# A minibinder against an OmpA-like transmembrane domain

The target is an OmpA-like transmembrane domain-containing outer membrane protein from Moritella sp. The site comprises several strands and their neighbouring loops, and the binder is a helical protein of 80 residues.

Target sequence: MKKYLIGLLILSFPLSGISAEQVKSSIAAEQIENTISQNYYSLGVSYLDPVALNASFATTGGYILLGHQFAPAWLDNSDFSIAAESKLSFGLKGEQHIDDYNSGYVIREGKLTYAASLVIKLNYAINDTFTVYATSGIDHFAWQYQLQDQNSVYNNMTFEDSNTAVAWGFGLDYQLTDIAITTEVNALGFNLGLRKTF

Starting binder: SSFFDELIERADNKDLTLEEKVKVLVEEFEKHGPSIDEGHTGVMLLADIAYKDNGLTKEEAQKLFRKAMRAHRKYLKERQ

The predicted pose of the binder on its target:
Amino acid sequence: MKKYLIGLLILSFPLSGISAEQVKSSIAAEQIENTISQNYYSLGVSYLDPVALNASFATTGGYILLGHQFAPAWLDNSDFSIAAESKLSFGLKGEQHIDDYNSGYVIREGKLTYAASLVIKLNYAINDTFTVYATSGIDHFAWQYQLQDQNSVYNNMTFEDSNTAVAWGFGLDYQLTDIAITTEVNALGFNLGLRKTF
Amino acid sequence: SSFFDELIERADNKDLTLEEKVKVLVEEFEKHGPSIDEGHTGVMLLADIAYKDNGLTKEEAQKLFRKAMRAHRKYLKERQ
């Protein structure tokens, strides 16, 4: 019964091909009502070094995230789940380099200032404690460089740019109680944080 | 570094146009093969020099920086 109900939901996912009335009037309707779609948030720290920049200016920062877990019947009784996530990342401390030349030196500081990400997330629950996941979507990120000479005589110019790139990621959740520790390696870098359902 | 010294020597010339300064930068990339970090510093120095020499607004210097950064990424990609 549930195997066929999962198949019916999959067929209706792109088009709403199965009437809501039929689903509602069956045992699948009861299962859909008992399946929990849920919201969650995550907060954490980030080590940002976007692959798309091919650049050597890692940034320490943080992120906030809102997610929504879907509860389609076609995943009922499966260890898989699907979510959508929106994440804002922000840089706090960039990377400095000192470059020497005959008449002096400059200090260059590079920093990812912010990123916005929208992804679809596929989770696989290994057990009640560990879940692994993969993400795909879109990243938009902004970054800057600041140049300082040794005497601050010439300029304190800040140069900025932004990029949009394909988002991808892989992660692990470790469930404690009602909070999970979440860690992720992705196109923008590495994240470590806490996730909570609400 | 000889990359920075030669870049500054050639590009710090108020008689050069923006295009001529960018050409200098690209030629110095090809000549010295700077690291990614050195290349980024070179782009910033070029934009800073042009800001002063060519009387750019901050917005114009920003555009020049983005253009030079794209040229640098192209250079790096072609060497991989």
């Amino acid at each position: 019964m549930k195997k066929y109900l999962i198949g019916l939901l999959i067929l209706s996912f792109p088009l709403s091909g199965i009437s809501a009335e039929q689903v509602k009037s069956s045992i699948a309707a009861e299962q859909i009502e008992n399946t929990i779609s849920q919201n969650y948030y995550s907060l954490g720290v980030s080590y940002l070094d976007p692959v798309a920049l091919n650049a050597s200016f890692a940034t320490t920062g943080g992120y906030i995230l809102l997610g929504h877990q879907f509860a389609p019947a076609w995943l009922d009784n499966s260890d898989f789940s699907i979510a959508a996530e929106s994440k804002l990342s922000f840089g706090l401390k960039g990377e400095q380099h000192i470059d020497d030349y005959n008449s002096g030196y400059v200090i260059r500081e590079g920093k990812l200032t912010y990123a916005a990400s929208l992804v679809i997330k596929l989770n696989y629950a290994i057990n009640d404690t560990f879940t692994v996941y993969a993400t795909s979507g879109i990243d938009h990120f902004a970054w800057q460089y600041q140049l300082q000479d040794q005497n601050s005589v010439y300029n304190n110019m800040t140069f900025e740019d932004s990029n949009t790139a394909v988002a991808w990621g892989f992660g692990l959740d470790y469930q404690l109680t009602d909070i999970a520790i979440t860690t992720e390696v992705n196109a923008l870098g590495f994240n470590l944080g806490l996730r909570k359902t609400f | 570094s000889s990359f920075f010294d030669e870049l500054i020597e050639r590009a710090d010339n108020k008689d050069l146009t923006l295009e001529e300064k960018v050409k200098v930068l690209v030629e110095e990339f090809e000549k010295h093969g700077p690291s990614i970090d050195e290349g980024h510093t070179g782009v910033m120095l070029l934009a800073d020099i042009a800001y002063k020499d060519n009387g750019l607004t901050k917005e114009e210097a920003q555009k020049l920086f983005r253009k030079a950064m794209r040229a640098h990424r192209k250079y790096l990609k072609e060497r991989q």

Structures and outcomes alike are computed, and no binding has been measured. Each variant is built from, and compared with, the best design so far, called the reference. All mutations are in the binder, which initially meets the target through helices 1, 3 and 4.

## Ser1 to Gln, Ile36 to Leu

Compared with the starting reference, this variant is predicted to bind worse. The binder's N-terminus loses its backbone hydrogen bond to target Asp100, while Leu36 in helix 3 sits more closely against target Asn54 and Ala55 than isoleucine does. The added loop contact evidently brings no net benefit.

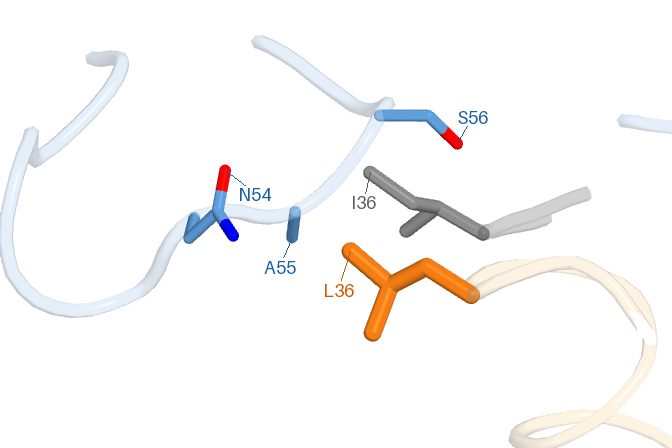
Ile36 to Leu near target Asn54, Ala55 and Ser56, with the old side chain gray, the new one orange and the target's residues blue. These views use one predicted model apiece and draw its polar contacts as dashes; only those that persist from model to model count as bonds in the text.

## Asp5 to Tyr, Glu38 to Leu, Tyr51 to Thr, Phe65 to Val

These mutations presumably make the binder far inferior to the reference. No reliable complex emerges. In the reference, Asp5 hydrogen-bonds to target Asn102, Tyr51 covers target Asn155 and Met157, and Phe65 in helix 4 lies against target Trp143, Tyr145 and Phe159. Replacing both rings with short, branched side chains plausibly removes too much contact surface.

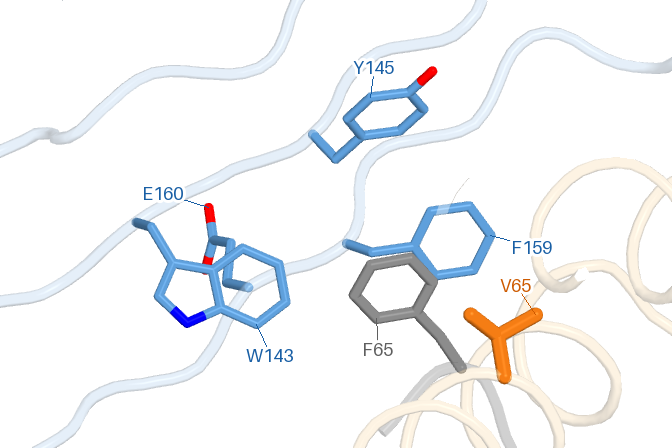
Phe65 to Val beside target Trp143, Tyr145 and Phe159.

## Phe4 to Leu, His40 to Asn, Asp48 to Ser, Gln62 to Asn

Given these mutations, the variant is expected to surpass the reference in binding. Leu4 only grazes target Asp99 and Tyr101, where phenylalanine makes firm contact. Asn40 keeps the hydrogen bond to target Tyr145 and also reaches target Arg108, while Asn62 retains the bond to the target's Glu160 backbone. Ser48 contacts target Tyr154 instead of Asn155, and binder Asp12 gains a hydrogen bond to that tyrosine.

Smaller side chains may let the helices settle better, though no mutation can be credited alone. All four are carried forward.

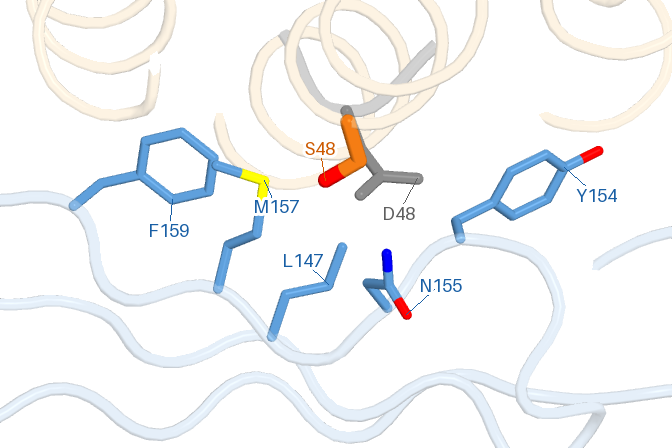
Asp48 to Ser near target Tyr154, Asn155 and Met157.

## Ala47 to Val, Tyr51 to Val, Arg66 to Lys

Against the target, this variant performs far worse than the reference in prediction. Lys66 forms a salt bridge with target Asp161, and Val47 still touches target Phe159. However, Val51 scarcely reaches target Met157, and binder Asp37 and Ser48 lose their links to target Ser56 and Tyr154, respectively. Valine favors helices less than alanine does, which may add to the cost.

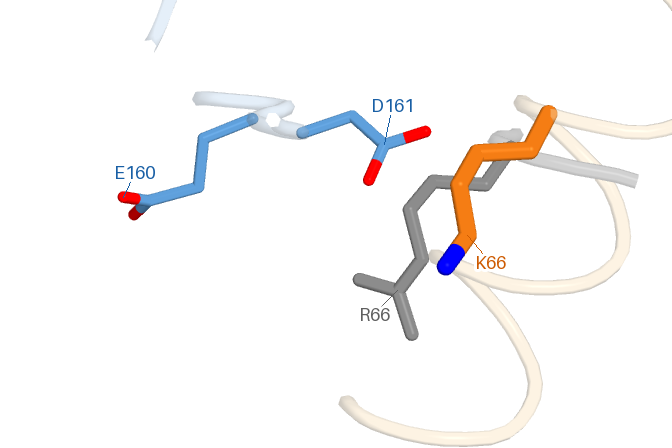
Arg66 to Lys beside target Glu160 and Asp161.

## Thr41 to Phe, Asn62 to Asp

Once Phe41 and Asp62 are in the sequence, predicted affinity is much lower, and the binder's placement is uncertain. Thr41 in helix 3 hydrogen-bonds to target Asp99 and Arg108, which a phenyl ring cannot do. Asp62 also lacks asparagine's side-chain donor and brings negative charge near target Glu160. Either change could be responsible.

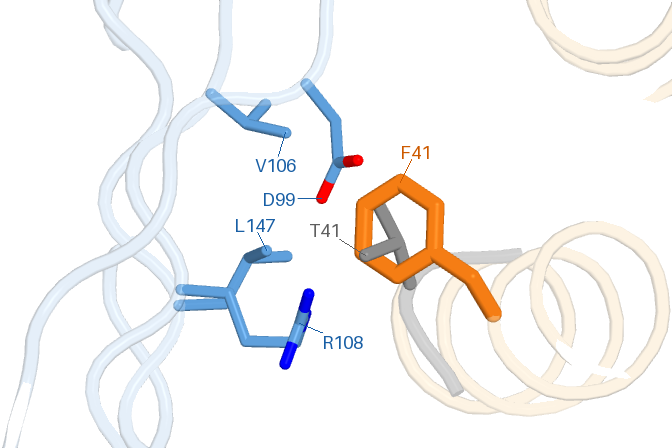
Thr41 to Phe near target Asp99 and Arg108, with the variant laid onto the earlier design's pose.

## Asp12 to Lys, Arg73 to Lys

With these two lysines, modelled binding stays essentially flat, so the reference is kept. Position 12 loses its hydrogen bond to target Tyr154. Lys73, where arginine only brushes the target, gains one to the target's Leu53 backbone, and binder Phe65 and Met69 regain contact with target Trp143. These changes may cancel, or may each matter little.

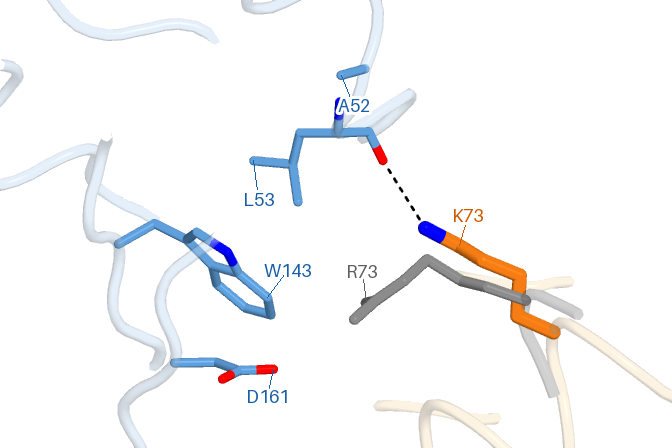
Arg73 to Lys near target Leu53, Trp143 and Asp161.

## Ile36 to Leu, Tyr51 to Phe, Ala61 to Gly, Phe65 to Tyr

Relative to the reference, the computed binding of this variant is worse. Phe51 still meets target Met157, Tyr65 still meets target Tyr145 and Phe159, and positions 36 and 61 remain marginal. The contacts do not explain the decline, although glycine could destabilize helix 4.

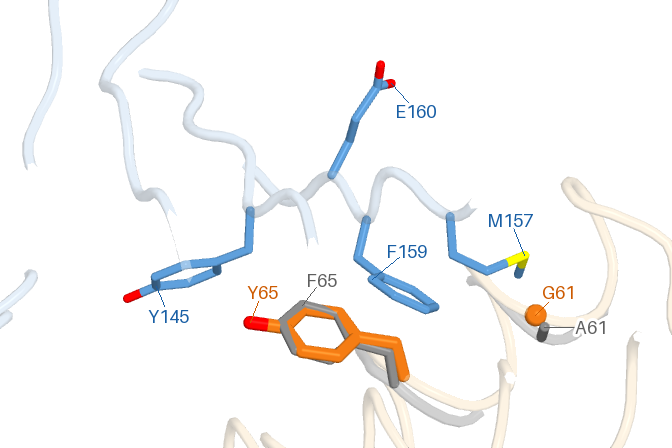
Phe65 to Tyr and Ala61 to Gly near target Tyr145, Met157 and Phe159.

## Asp37 to Glu, Leu45 to Met, Lys58 to Tyr, Arg66 to Pro

These substitutions presumably leave the binder far inferior to the reference in affinity. Glu37 stays against target Arg108 but loses both aspartate's salt bridge to it and the hydrogen bond to target Ser56. Met45 adds contact with target Val106, and Tyr58 takes over target Met157 from binder Tyr51. Pro66 touches target Trp143 and Asp161, but proline lacks a backbone NH and probably disrupts helix 4.

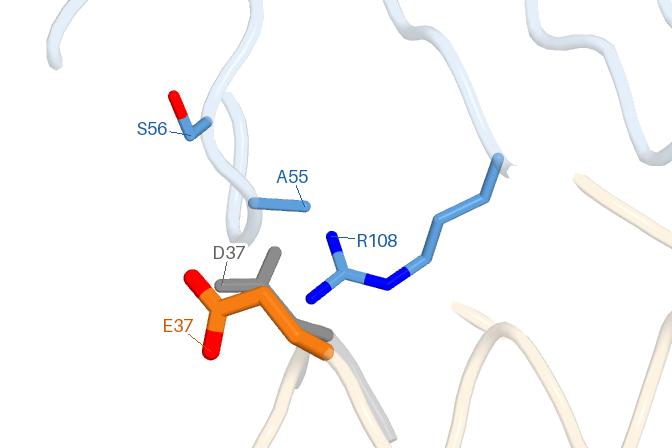
Asp37 to Glu beside target Ala55, Ser56 and Arg108.

## Leu45 to Phe, Phe65 to Leu

With this exchange, the variant is expected to fall far short of the reference in binding. Its orientation on the target is unresolved. Leu45 normally rests against target Leu147 and Tyr154, where a ring may fit poorly, while Leu65 offers no aromatic face to target Tyr145 and Phe159. Preserving hydrophobicity appears insufficient when shape changes.

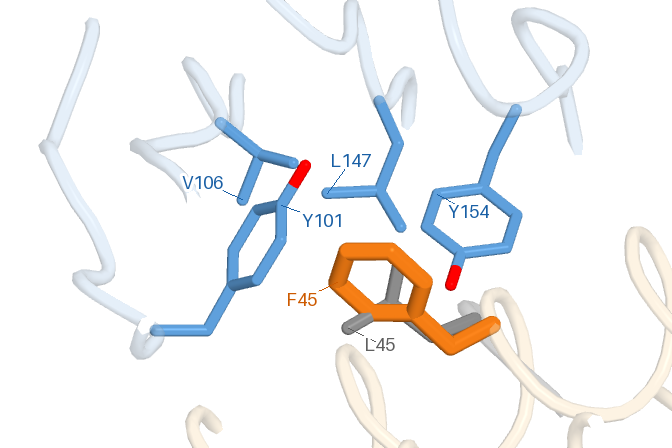
Leu45 to Phe among target Tyr101, Val106, Leu147 and Tyr154.

## Ile36 to Lys, Ile49 to Phe, Asn62 to Glu, Phe65 to Leu

In the predictions, this variant performs far worse than the reference. No dependable arrangement is found. It again removes the ring at 65 and puts an acid near target Glu160, while enlarging Ile49, which contacts target Tyr154. The effect of a charge at the peripheral position 36 cannot be separated from these.

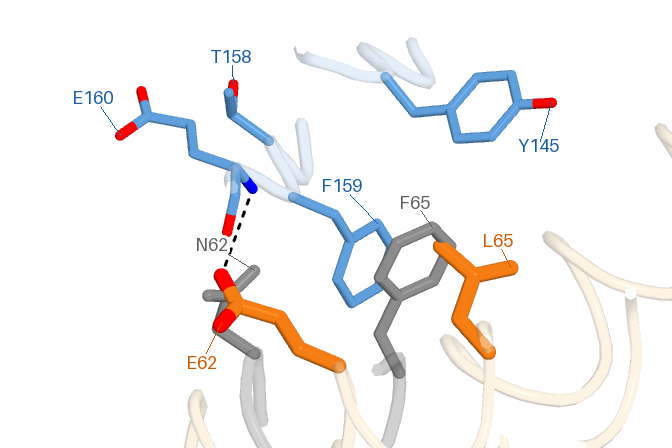
Asn62 to Glu and Phe65 to Leu near target Tyr145, Phe159 and Glu160.

## Asp12 to Asn, Met44 to Arg, Ala47 to Ile, Phe65 to Tyr

Once these mutations are present, predicted affinity is far lower, with no trustworthy complex to inspect. Met44 lies centrally against target Arg108, Tyr145, Leu147 and Phe159. Arginine there would put positive charge in a largely hydrophobic patch beside another arginine, and Ile47 may crowd target Phe159. Both are plausible causes, but neither is isolated.

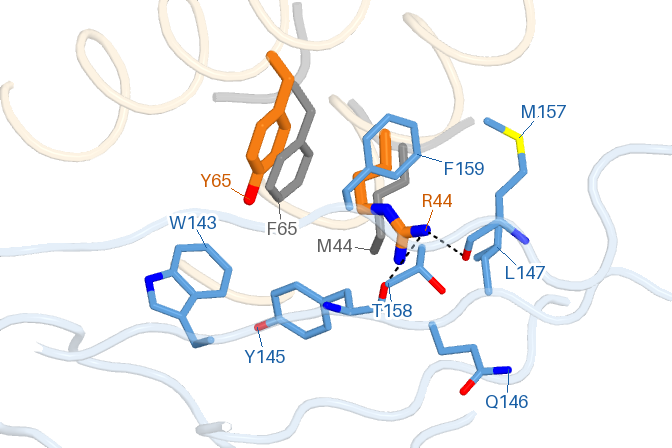
Met44 to Arg and Phe65 to Tyr against target Trp143, Tyr145, Leu147 and Phe159.

## Ile36 to Gln, Asp37 to Tyr, Asn62 to Arg

Computed affinity goes sharply down with this set, and the binder finds no settled position. Tyr37 puts a bulky ring where aspartate bonds to target Ser56 and Arg108. Arg62 may be too long to reproduce asparagine's bond to the target's Glu160 backbone. Variants with either charge at 62 have now lost ground, though always alongside other mutations.

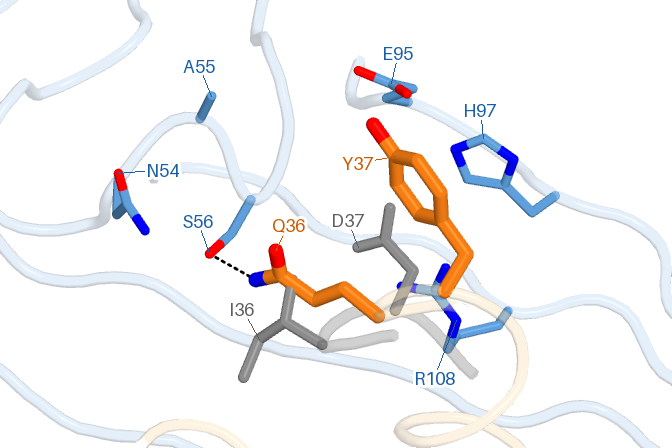
Asp37 to Tyr and Ile36 to Gln near target Asn54, Ser56, His97 and Arg108.

## Tyr51 to Asn, Lys58 to Met

Measured against the reference only in prediction, this pair gives worse binding. Asn51 trades tyrosine's contact with target Met157 for a hydrogen bond to target Asn155. Met58, unlike lysine, engages target Met157 and Thr158, while binder Ser48 leaves target Tyr154 for Asn155 and Met157. The new contacts apparently fail to compensate for those lost.

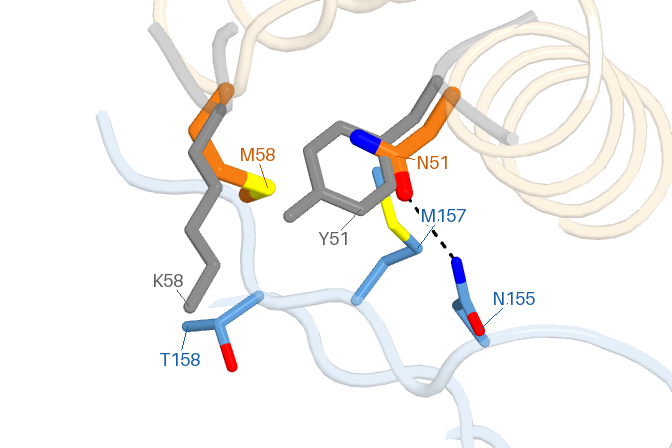
Tyr51 to Asn and Lys58 to Met beside target Asn155, Met157 and Thr158.

## Ile8 to Ala, Asp37 to Gln

Ala8 and Gln37 presumably make the binder superior to the reference in binding. Ala8 in helix 1 maintains contact with target Tyr101. Gln37 gives up the salt bridge but hydrogen-bonds to target His97 and Arg108 and to the backbone of target Ala55 and Ser56. Binder Asn40 also bonds to target Ser56.

An amide both donates and accepts hydrogen bonds, which may suit this polar corner better than a carboxylate. The gain comes despite binder Glu38 approaching the like-charged target Asp99. Both mutations join the reference.

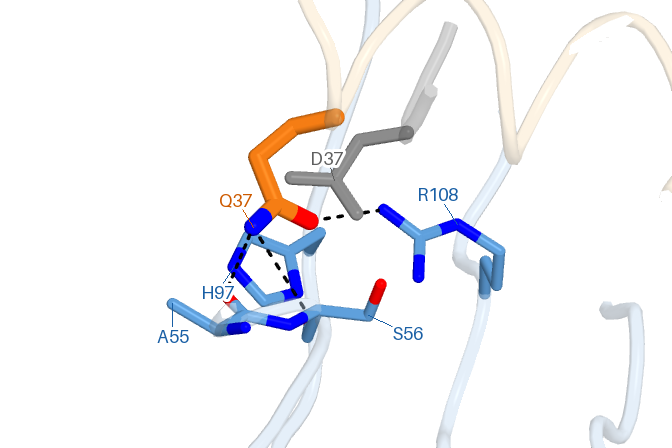
Asp37 to Gln among target Ala55, Ser56, His97 and Arg108.

## Met44 to Ala, Arg66 to Leu, Arg73 to Asp

Given these changes, the variant is expected to exceed the reference in affinity. Ala44 releases target Arg108 and Gln146 but still contacts Tyr145, Leu147 and Phe159, perhaps allowing helix 3 a closer approach. Leu66 loses arginine's bond to the target's Glu160 backbone, stays against target Asp161 and gains a hydrophobic partner in target Trp143. Asp73 makes no lasting contact.

Gln37 sheds its bonds to target Ala55, Ser56 and His97, so that wider network seems dispensable here, while binder Asp12 regains target Tyr154. All three mutations are retained, with their individual contributions unknown.

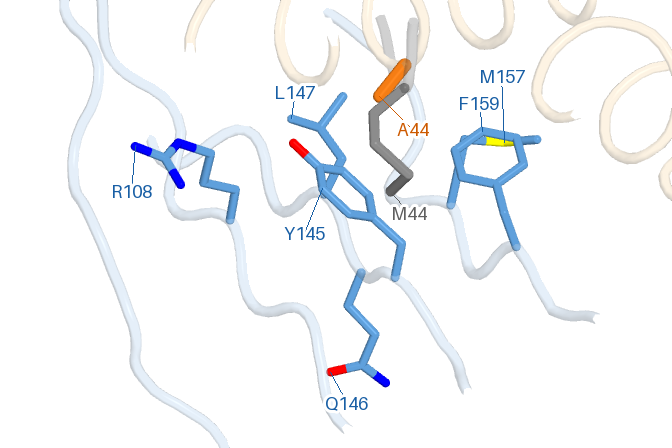
Met44 to Ala facing target Arg108, Tyr145, Leu147 and Phe159.

## Ser1 to Met, Ala8 to Ile

Against the target, this variant is predicted to perform about on par with the reference, which stands. Ile8 contacts target Tyr101 just as alanine does, while the N-terminal bond to target Asp100 and binder Leu4's contact with target Asp99 disappear. Both mutated positions seem tolerant, which suggests that Gln37 rather than Ala8 drove the earlier gain.

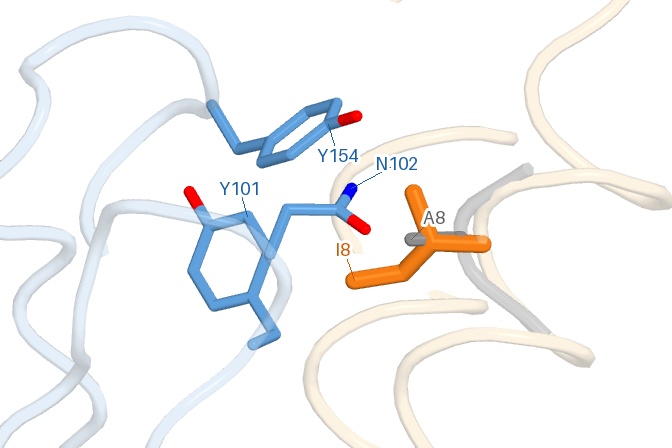
Ala8 to Ile near target Tyr101, Asn102 and Tyr154.

## The resulting design

The best design carries Leu4, Ala8, Gln37, Asn40, Ala44, Ser48, Asn62, Leu66 and Asp73. It is predicted to bind far better than the starting sequence, through a confidently modelled interface.

Final binder: SSFLDELAERADNKDLTLEEKVKVLVEEFEKHGPSIQEGNTGVALLASIAYKDNGLTKEEANKLFLKAMRAHDKYLKERQ

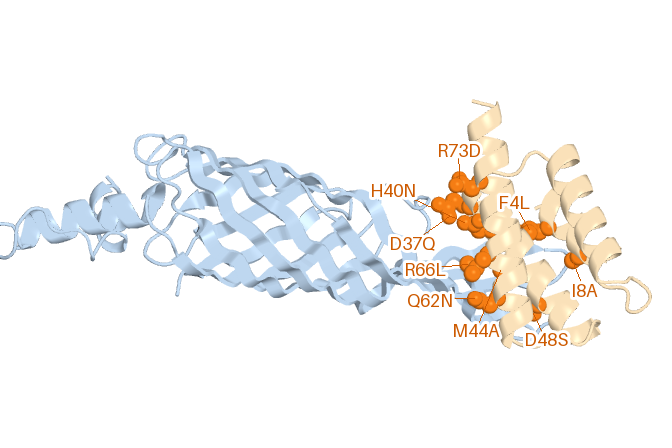
The final complex, with the target pale blue, the binder pale orange and the side chains that differ from the start as orange spheres.

## What the target asks of a binder

Because mutations always come in groups, these preferences remain inferences. The predictions favor close hydrophobic packing on target Trp143, Tyr145, Leu147 and Phe159, supplied by alanines at binder positions 44 and 47, leucines at 45 and 66, and Phe65. Binder Ile49 meets target Tyr154, and Tyr51 covers target Met157. Every variant replacing Tyr51 or Phe65 ranks lower.

Around this core, the predictions favor neutral hydrogen-bonding residues: Gln37 and Thr41 for target Arg108, with Thr41 also serving target Asp99, Asn40 beside target Tyr145, and Ser48 and Asn62 for the target's Asn155 and Glu160 backbones. Binder positions 1, 8, 12 and 73 appear more forgiving.

The changes to avoid, judging from the predictions, are rings at 37, 41 or 45, branched side chains at 47, arginine at 44, charge at 62, and proline or glycine within helix 4.